# Reading a minibinder's interface with neurofibromin

One phenylalanine stands out at this site on the CRAL-TRIO domain of rat neurofibromin: it projects from a helix, and the starting binder, a 93-residue minibinder, gathers around its ring. All structures and outcomes here are computed predictions, and none comes from an assay.

Target sequence: EKEEFKALKTLSIFYQAGTSKAGNPIFYYVARRFKTGQINGDLLIYHVLLTLKPYYAKPYEIVVDLTHTGPSNRFKTDFLSKWFVVFPGFAYDNVSAVYIYNCNSWVREYTKYHERLLTGLKGSKRLIFIDCPGKLAEHIEHEQQKLPAATLALEEDLK

Starting binder: MRALFVLVLMLFADSEDDAIEFFLEPVKNNQLSKAEIRIVVNSFAGLDEDAEDDEEDFEEAVDFLRSEDDSRGGRRRRKRVFKRYLRRLRRRR

The predicted pose of the binder on its target:
Amino acid sequence: EKEEFKALKTLSIFYQAGTSKAGNPIFYYVARRFKTGQINGDLLIYHVLLTLKPYYAKPYEIVVDLTHTGPSNRFKTDFLSKWFVVFPGFAYDNVSAVYIYNCNSWVREYTKYHERLLTGLKGSKRLIFIDCPGKLAEHIEHEQQKLPAATLALEEDLK
Amino acid sequence: MRALFVLVLMLFADSEDDAIEFFLEPVKNNQLSKAEIRIVVNSFAGLDEDAEDDEEDFEEAVDFLRSEDDSRGGRRRRKRVFKRYLRRLRRRR
Repeated sequence: EKEEFKALKTLSIFYQAGTSKAGNPIFYYVARRFKTGQINGDLLIYHVLLTLKPYYAKPYEIVVDLTHTGPSNRFKTDFLSKWFVVFPGFAYDNVSAVYIYNCNSWVREYTKYHERLLTGLKGSKRLIFIDCPGKLAEHIEHEQQKLPAATLALEEDLK
Repeated sequence: MRALFVLVLMLFADSEDDAIEFFLEPVKNNQLSKAEIRIVVNSFAGLDEDAEDDEEDFEEAVDFLRSEDDSRGGRRRRKRVFKRYLRRLRRRR
């Protein structure tokens, strides 16, 4: 239990690093590091809540890094519901921006649902779609960005 | 806002059916405002936030989704009615 939680934290699925141009703390969710069926979802949610707790009184921003992700990184229905049921009001109310980084890696499986959803998400303008550190710099200064090394390596390949 | 959280979670769903089952629960429980429900519905349908809609159809759908009970039959009817509503929205494009 305690050892399992320590092991989960070392995976760096979710971490705080840097400050946005708006002055808000930035959190990273690195989707490829979550493996459905291998990672204890309750412990991940607990870790995320503990990480957010010191910031609950202020706006914060999230970078969702979808680099190198696929079906093994998706959430089963019961886990989707757990996130929503367990999350306290501050987690919903204080999210001021969400950046979806490198979504093409995520949606290349091309189901009609994901294609349609992506269109709607971009049309809603509620999420900010980013494909490189330079575009992210419009919101988060380069020196404040803490994207993982593997994510940055992919960016080199695409340029 | 809670709609933003719902949108992010929908991105991680395996299928439309899974995402719908997830979404209809907070709708039934009055945990999302009508404005939030509209945002999520438009995303399901692949529509932008400016999409033309029939406000009467939307209000009727929301009222139905909020009025059904928690029985197995009620959950099935909500899913069926919502999927039918989505198909109508998609055809209007």

That phenylalanine is target F84, surrounded by binder R2, F5, V6, F22, P26 and Q31. The binder's first helix lies along a hydrophobic surface that includes target F75, W83, V98 and L121, while its acidic D14 and E16 meet target R74 and R116. Each candidate is made from, and compared with, the best design so far, called the parent.

## E49P

In the E49P variant, the predicted interaction with the target is slightly strengthened. Proline keeps this binder loop against target S124 but gives up a salt bridge to target R126, which binder D50 takes over. The charge pairing thus survives, perhaps making E49 dispensable. E49P is carried forward.

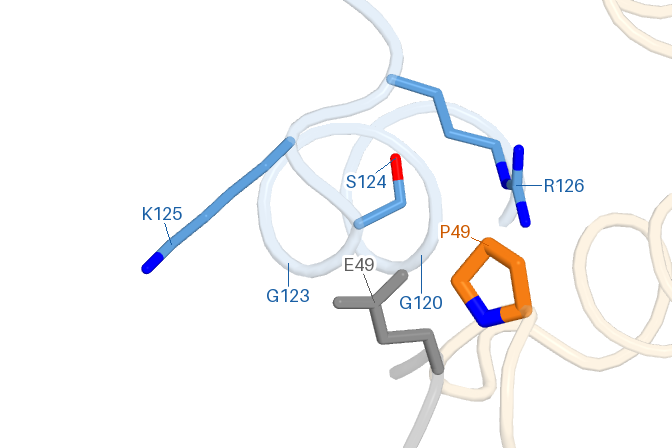
E49P, with the old side chain gray, the new one orange, and target G120 and G123 through R126 blue. These views use one predicted model apiece and draw its polar contacts as dashes; a bond that most other predictions lack is treated as absent in the text.

## M1I, L11V and F12I

With M1I, L11V and F12I in helix 1, the binder's hold is expected to loosen. The binder repositions, and I1 settles against target Y92, D93 and K125. However, V11 loses target L117, L118 and L121, and I12 loses target A31, L66 and W106. The smaller, β-branched side chains may fit this surface poorly, though no substitution is tested alone. The parent stays.

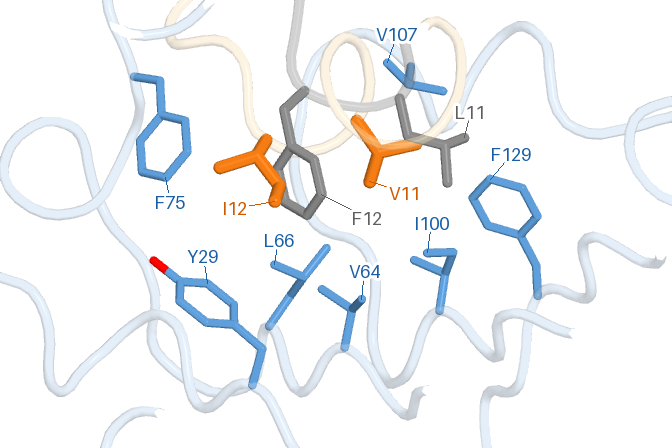
F12I and L11V among target Y29, V64, L66, F75 and I100.

## L9I

The short version for L9I: likely no change in binding. This helix 1 position keeps target F75 and W83 while letting go of L80, which suggests that either hydrophobic isomer can serve the aromatic pair. Leucine is retained.

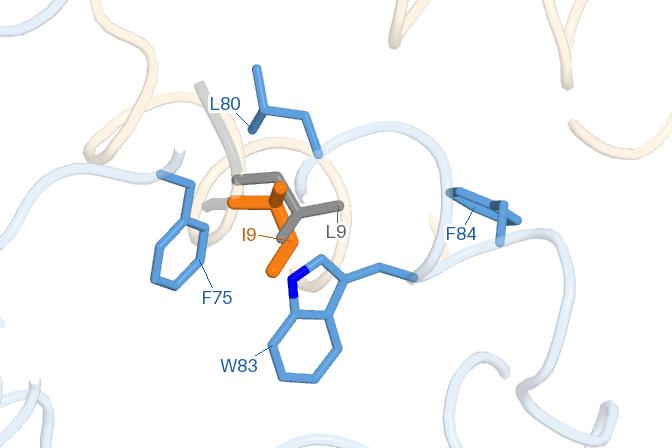
L9I beside target F75, L80, W83 and F84.

## P26V

P26V likely leaves complex formation unaffected. From binder helix 2, proline and valine both rest against target F84, plausibly offering its ring similar small nonpolar surfaces. The parent is unchanged.

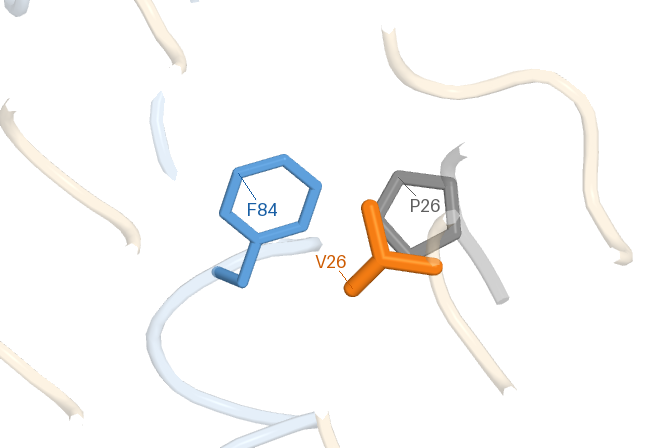
P26V next to target F84.

## M10V, D14I and D48L

In the variant with M10V, D14I and D48L, the modelled interaction is greatly weakened. The binder sits differently, and in the loop after helix 1, I14 touches target P71 where aspartate had salt bridges to target R74 and K76. V10 loses its grip on target Y113 and L117, while loop residue 48 stays peripheral. Lost charge pairing is a plausible cause, but the effects are entangled. None is kept.

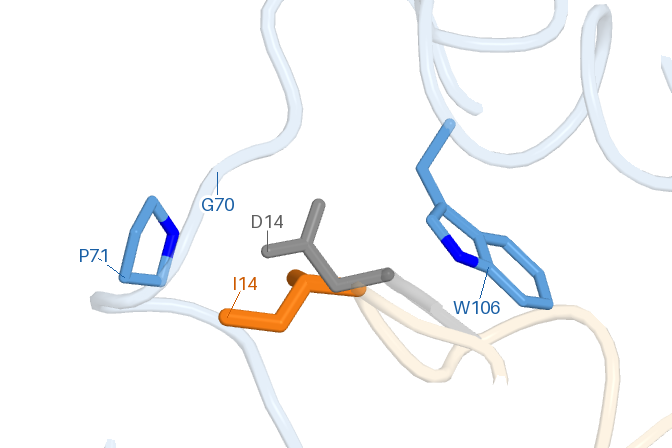
D14I near target G70, P71 and W106, with the old binder overlaid on the new pose.

## D18Q

Provided D18Q is present, the binder's hold is predicted to loosen. Glutamine in helix 2 keeps the hydrogen bond to target T77, adds one to the backbone of F75, and reaches K76 and L80. Meanwhile, binder F5 loses target W83 and F84. The local gains may come at the expense of more valuable aromatic packing, so always inspect the whole interface. D18 stays.

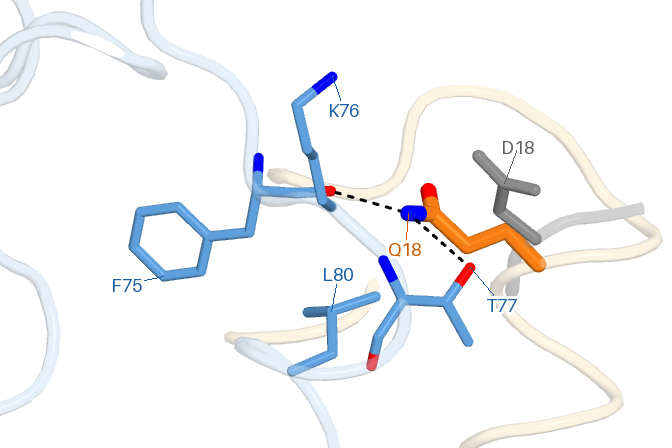
D18Q with target F75, K76, T77 and L80.

## L7Q, F12L and P26Q

The short version for L7Q, F12L and P26Q: likely better binding. Binder Q7 still meets target L121, and Q26 still meets target F84. L12 covers less of the target than phenylalanine did, but retains Y29 and F75, including the backbone hydrogen bond to F75.

Nearby, binder D14 gains its own backbone bond to target F75, and A13 reaches target L80. Leucine may let this loop settle closer, though the credit belongs to the set. All three enter the parent.

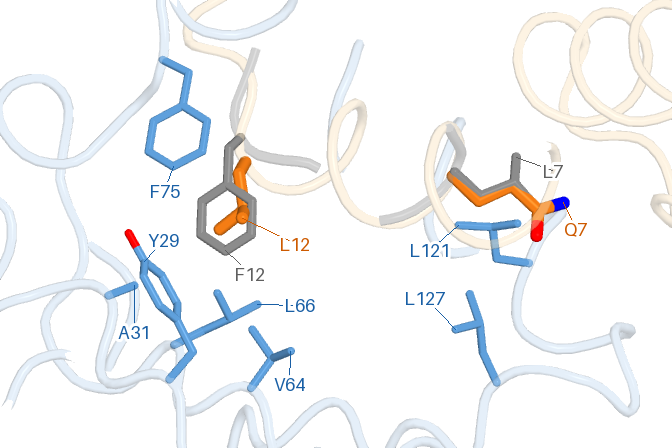
F12L and L7Q with target Y29, A31, V64, L66, F75, L121 and L127.

## D14Q

D14Q likely makes no difference to complex formation. The loop residue surrenders its salt bridge to target K76 and its backbone bond to F75, but hydrogen-bonds to the backbone of target G70 and touches W106 and Y110. The exchange appears roughly even, and the parent keeps aspartate.

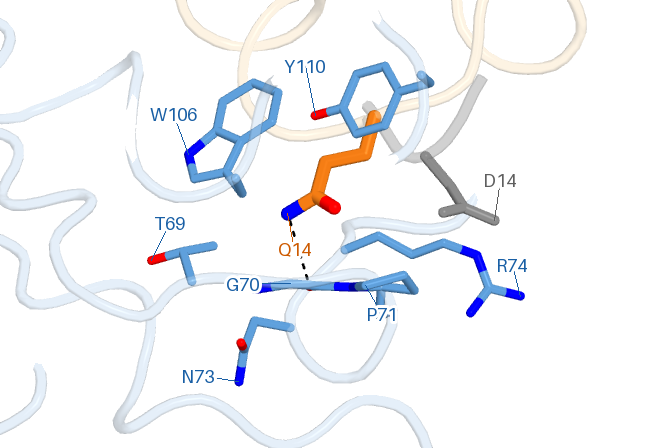
D14Q among target G70, R74, W106 and Y110.

## M10V

In the M10V variant, the predicted interaction is preserved. Valine maintains this helix 1 position's contact with target L117 and its backbone hydrogen bond to target Y113. This suggests that M10V alone did not cause the earlier setback with D14I and D48L, although the parent has since changed. Methionine stays.

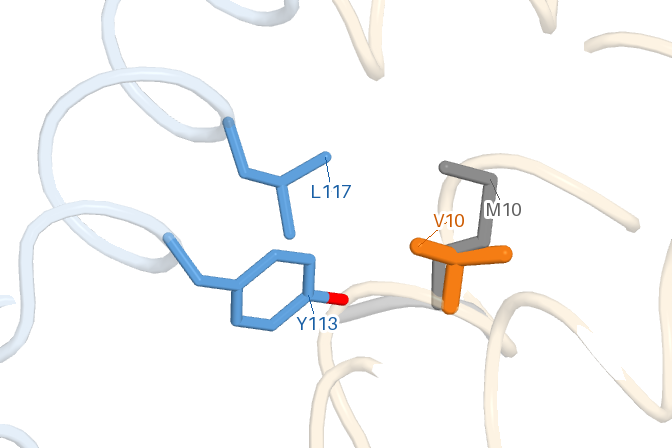
M10V beside target Y113 and L117.

## E25Q and N30S

With E25Q and N30S present, the binder's grip is expected to hold. In helix 2, glutamine hydrogen-bonds to target S81 as glutamate did, so that bond seems not to need a charge. Binder loop position 30 makes no lasting contact either way. Neither substitution is adopted.

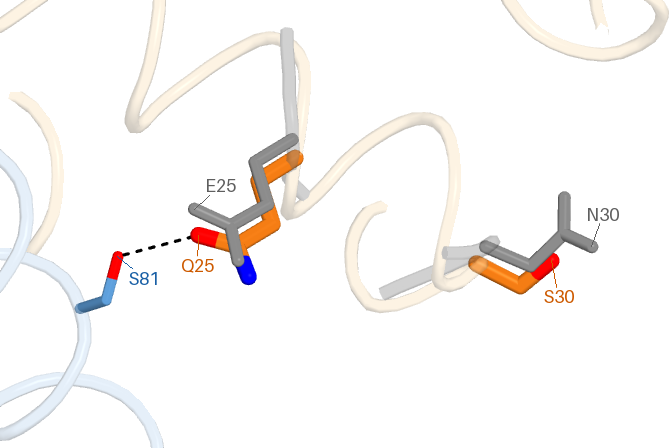
E25Q and N30S, shown with target S81.

## Q31R

The short version for Q31R: likely slightly better binding. Arginine keeps this binder loop on target F84 and extends to V85, while binder Q26 gains a hydrogen bond to target S81. Either addition could explain the small gain, and no new salt bridge appears. Q31R joins the parent.

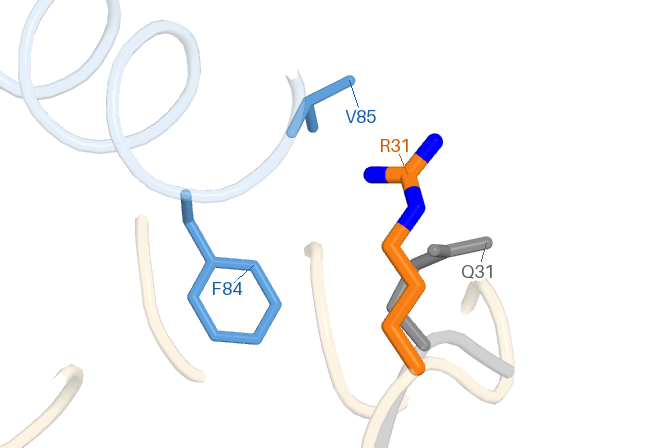
Q31R against target F84 and V85.

## A45W

A45W likely disfavors complex formation strongly. Alanine in helix 3 only grazes target R116, and tryptophan finds no stable partner. The binder moves, separating its Q7 from target L121 and its M10 from target Y113 and L117. The bulky ring may disturb how the helices sit, harming the interface indirectly. Alanine is retained.

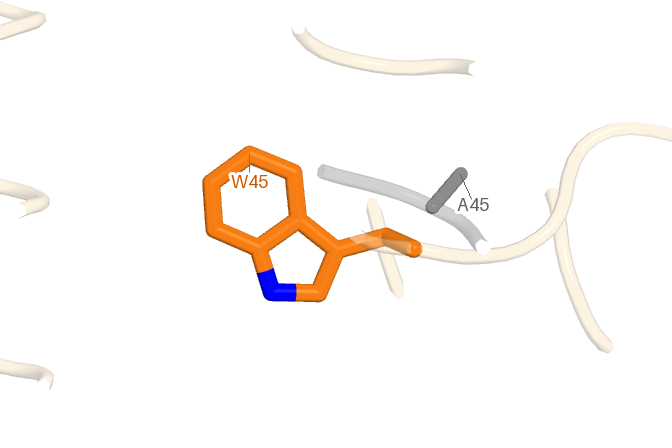
A45W, with no target residue near enough to draw.

## M10Q

In the M10Q variant, the computed interaction is weakened. Glutamine keeps the contacts with target Y113 and L117, so these alone do not explain the result, but neighboring binder L11 loses target L117 and L118. Since valine was tolerated, a reasonable inference is that position 10 prefers a nonpolar side chain. The parent stands.

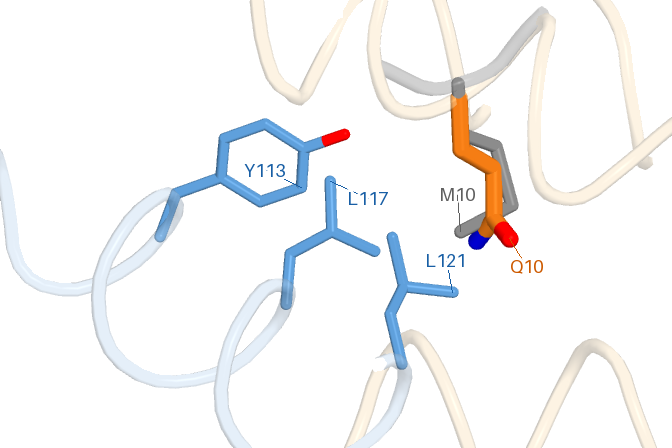
M10Q near target Y113, L117 and L121.

## P49Q

Provided P49Q is present, the binder's predicted hold stays about the same. Proline lies against target G123 and S124, whereas glutamine only brushes this edge of the site. The earlier gain from E49P may therefore owe more to removing glutamate than to proline's rigid ring. P49 remains.

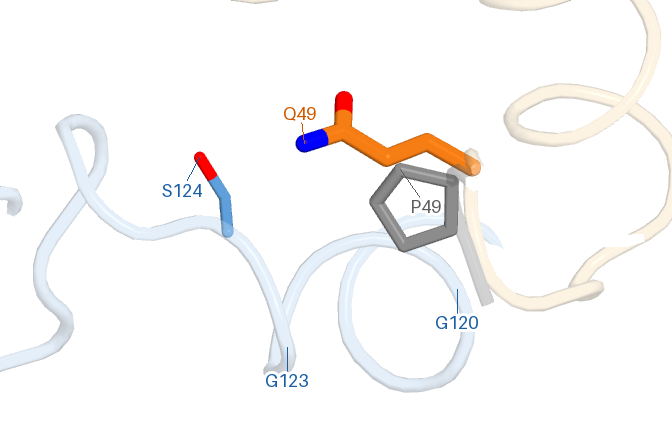
P49Q beside target G120, G123 and S124.

## E25Q and S43A

The short version for E25Q with S43A: likely no change. Binder Q25 again preserves the hydrogen bond to target S81. In helix 3, serine and alanine alike only skim target R116, L117 and L121, so the hydroxyl seems to contribute little. Neither is carried forward.

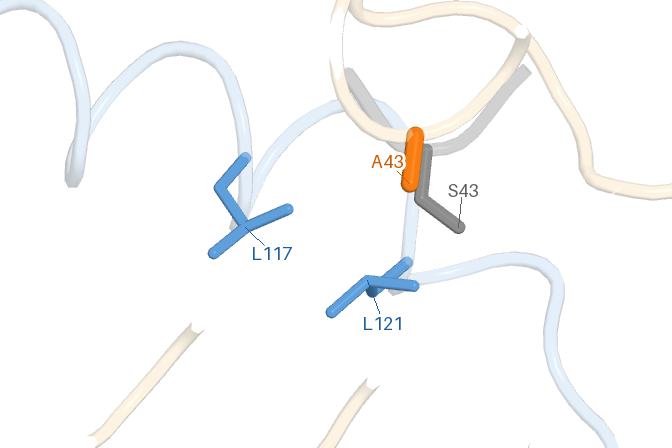
S43A near target L117 and L121.

## Q26P and R31E

Together, Q26P and R31E likely favor complex formation slightly. Both positions stay on target F84, though contact with target V85 and hydrogen bonds to S81 disappear. Binder D14 gains packing against target K76. These contacts do not clearly explain the improvement, but position 31 evidently need not be positive. This candidate becomes the parent.

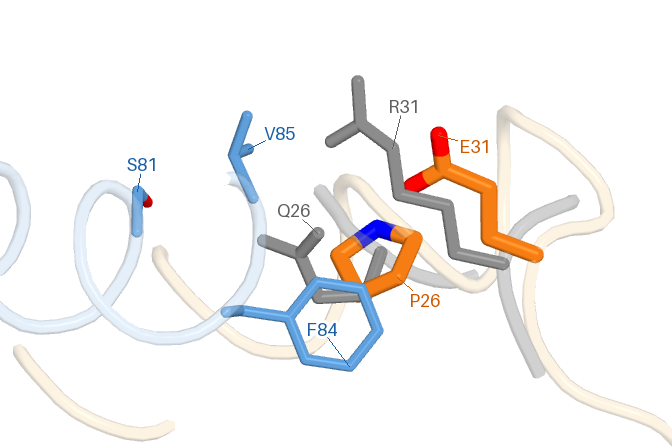
Q26P and R31E with target S81, F84 and V85.

## P26Q, E31Y and D48G

In the variant with P26Q, E31Y and D48G, the predicted interaction is weakened. Binder Q26 regains its hydrogen bond to target S81, Y31 stays on target F84, and G48 remains marginal, while D14 loses its packing against target K76. Glycine might make its loop too flexible, but the contacts identify no clear cause. The parent is kept.

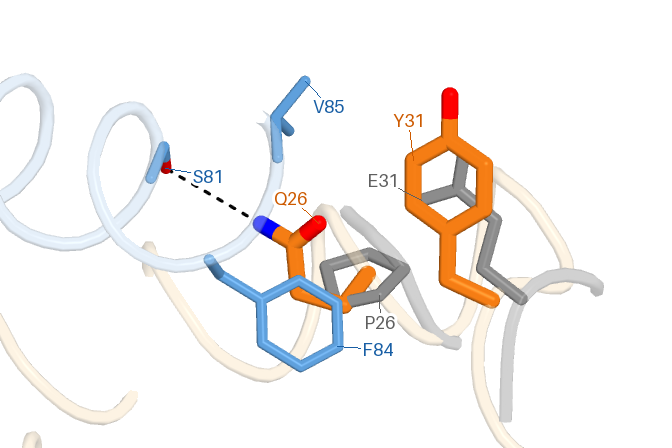
P26Q and E31Y with target S81, F84 and V85.

## L11G and F22K

With L11G and F22K present, the binder's hold is expected to loosen sharply. In the parent, L11 in helix 1 nestles among target I100, L117, L118 and L121, and F22 in helix 2 covers target L80, S81 and F84. The variant cannot be placed reliably, so its contacts are unknown. Glycine removes a side chain and lysine brings charge to a largely nonpolar patch, so either could be responsible. Both are discarded.

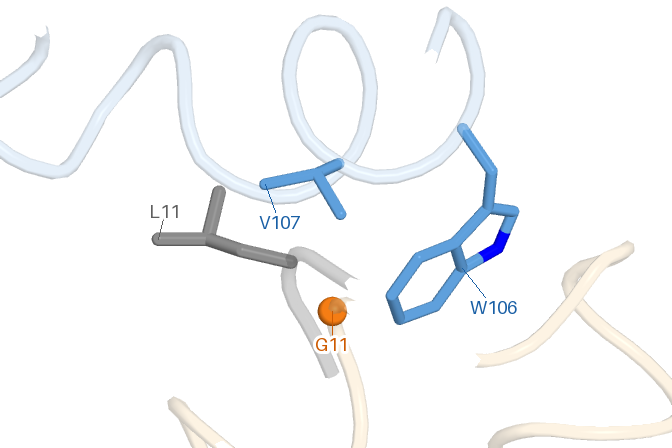
L11G near target W106 and V107, with the old binder overlaid on the new pose.

## The resulting design: L7Q, F12L, Q31E and E49P

The best design overall is the candidate produced by Q26P and R31E, in which position 26 returns to its original proline. It is predicted to bind far better than the starting binder, and its interface is modelled with confidence.

Final binder: MRALFVQVLMLLADSEDDAIEFFLEPVKNNELSKAEIRIVVNSFAGLDPDAEDDEEDFEEAVDFLRSEDDSRGGRRRRKRVFKRYLRRLRRRR

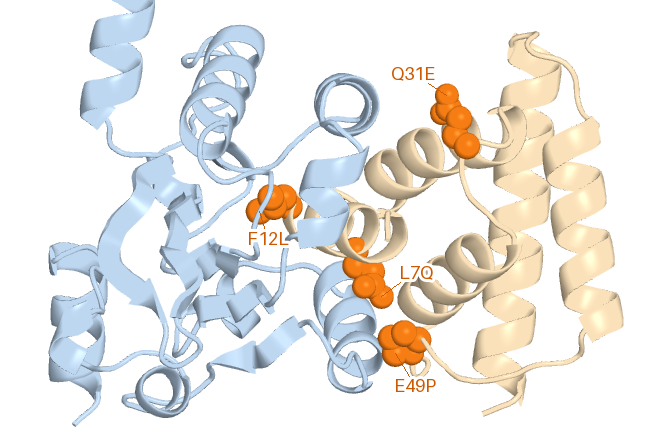
The whole final complex, with the target pale blue, the binder pale orange, and side chains that differ from the start as orange spheres.

## What this target wants from a binder

The predictions favor a hydrophobic face on helix 1. Binder L4 meets target V98 and L127, F5 and L9 engage the aromatic cluster around target W83, and L11 reaches target I100 and nearby leucines. Position 10 suits methionine or valine over glutamine. Leucine suffices at position 12, where the backbone bonds to target F75. Binder F5, V6, F22 and P26 enclose target F84, with some freedom of side chain at positions 26 and 31.

Around this core, the favored design supplies acidic partners: D14 for target R74 and K76, E16 for target R116, and D18 for target T77. Glutamine is tolerated at binder position 14 but disfavored at 18, and a neutral residue seems mildly preferable at 49.

The predictions argue against tryptophan at position 45. They also caution against shrinking L11, putting isoleucine at 12 or 14, or replacing F22 with a charged residue, although each of those warnings rests on substitutions made in combination.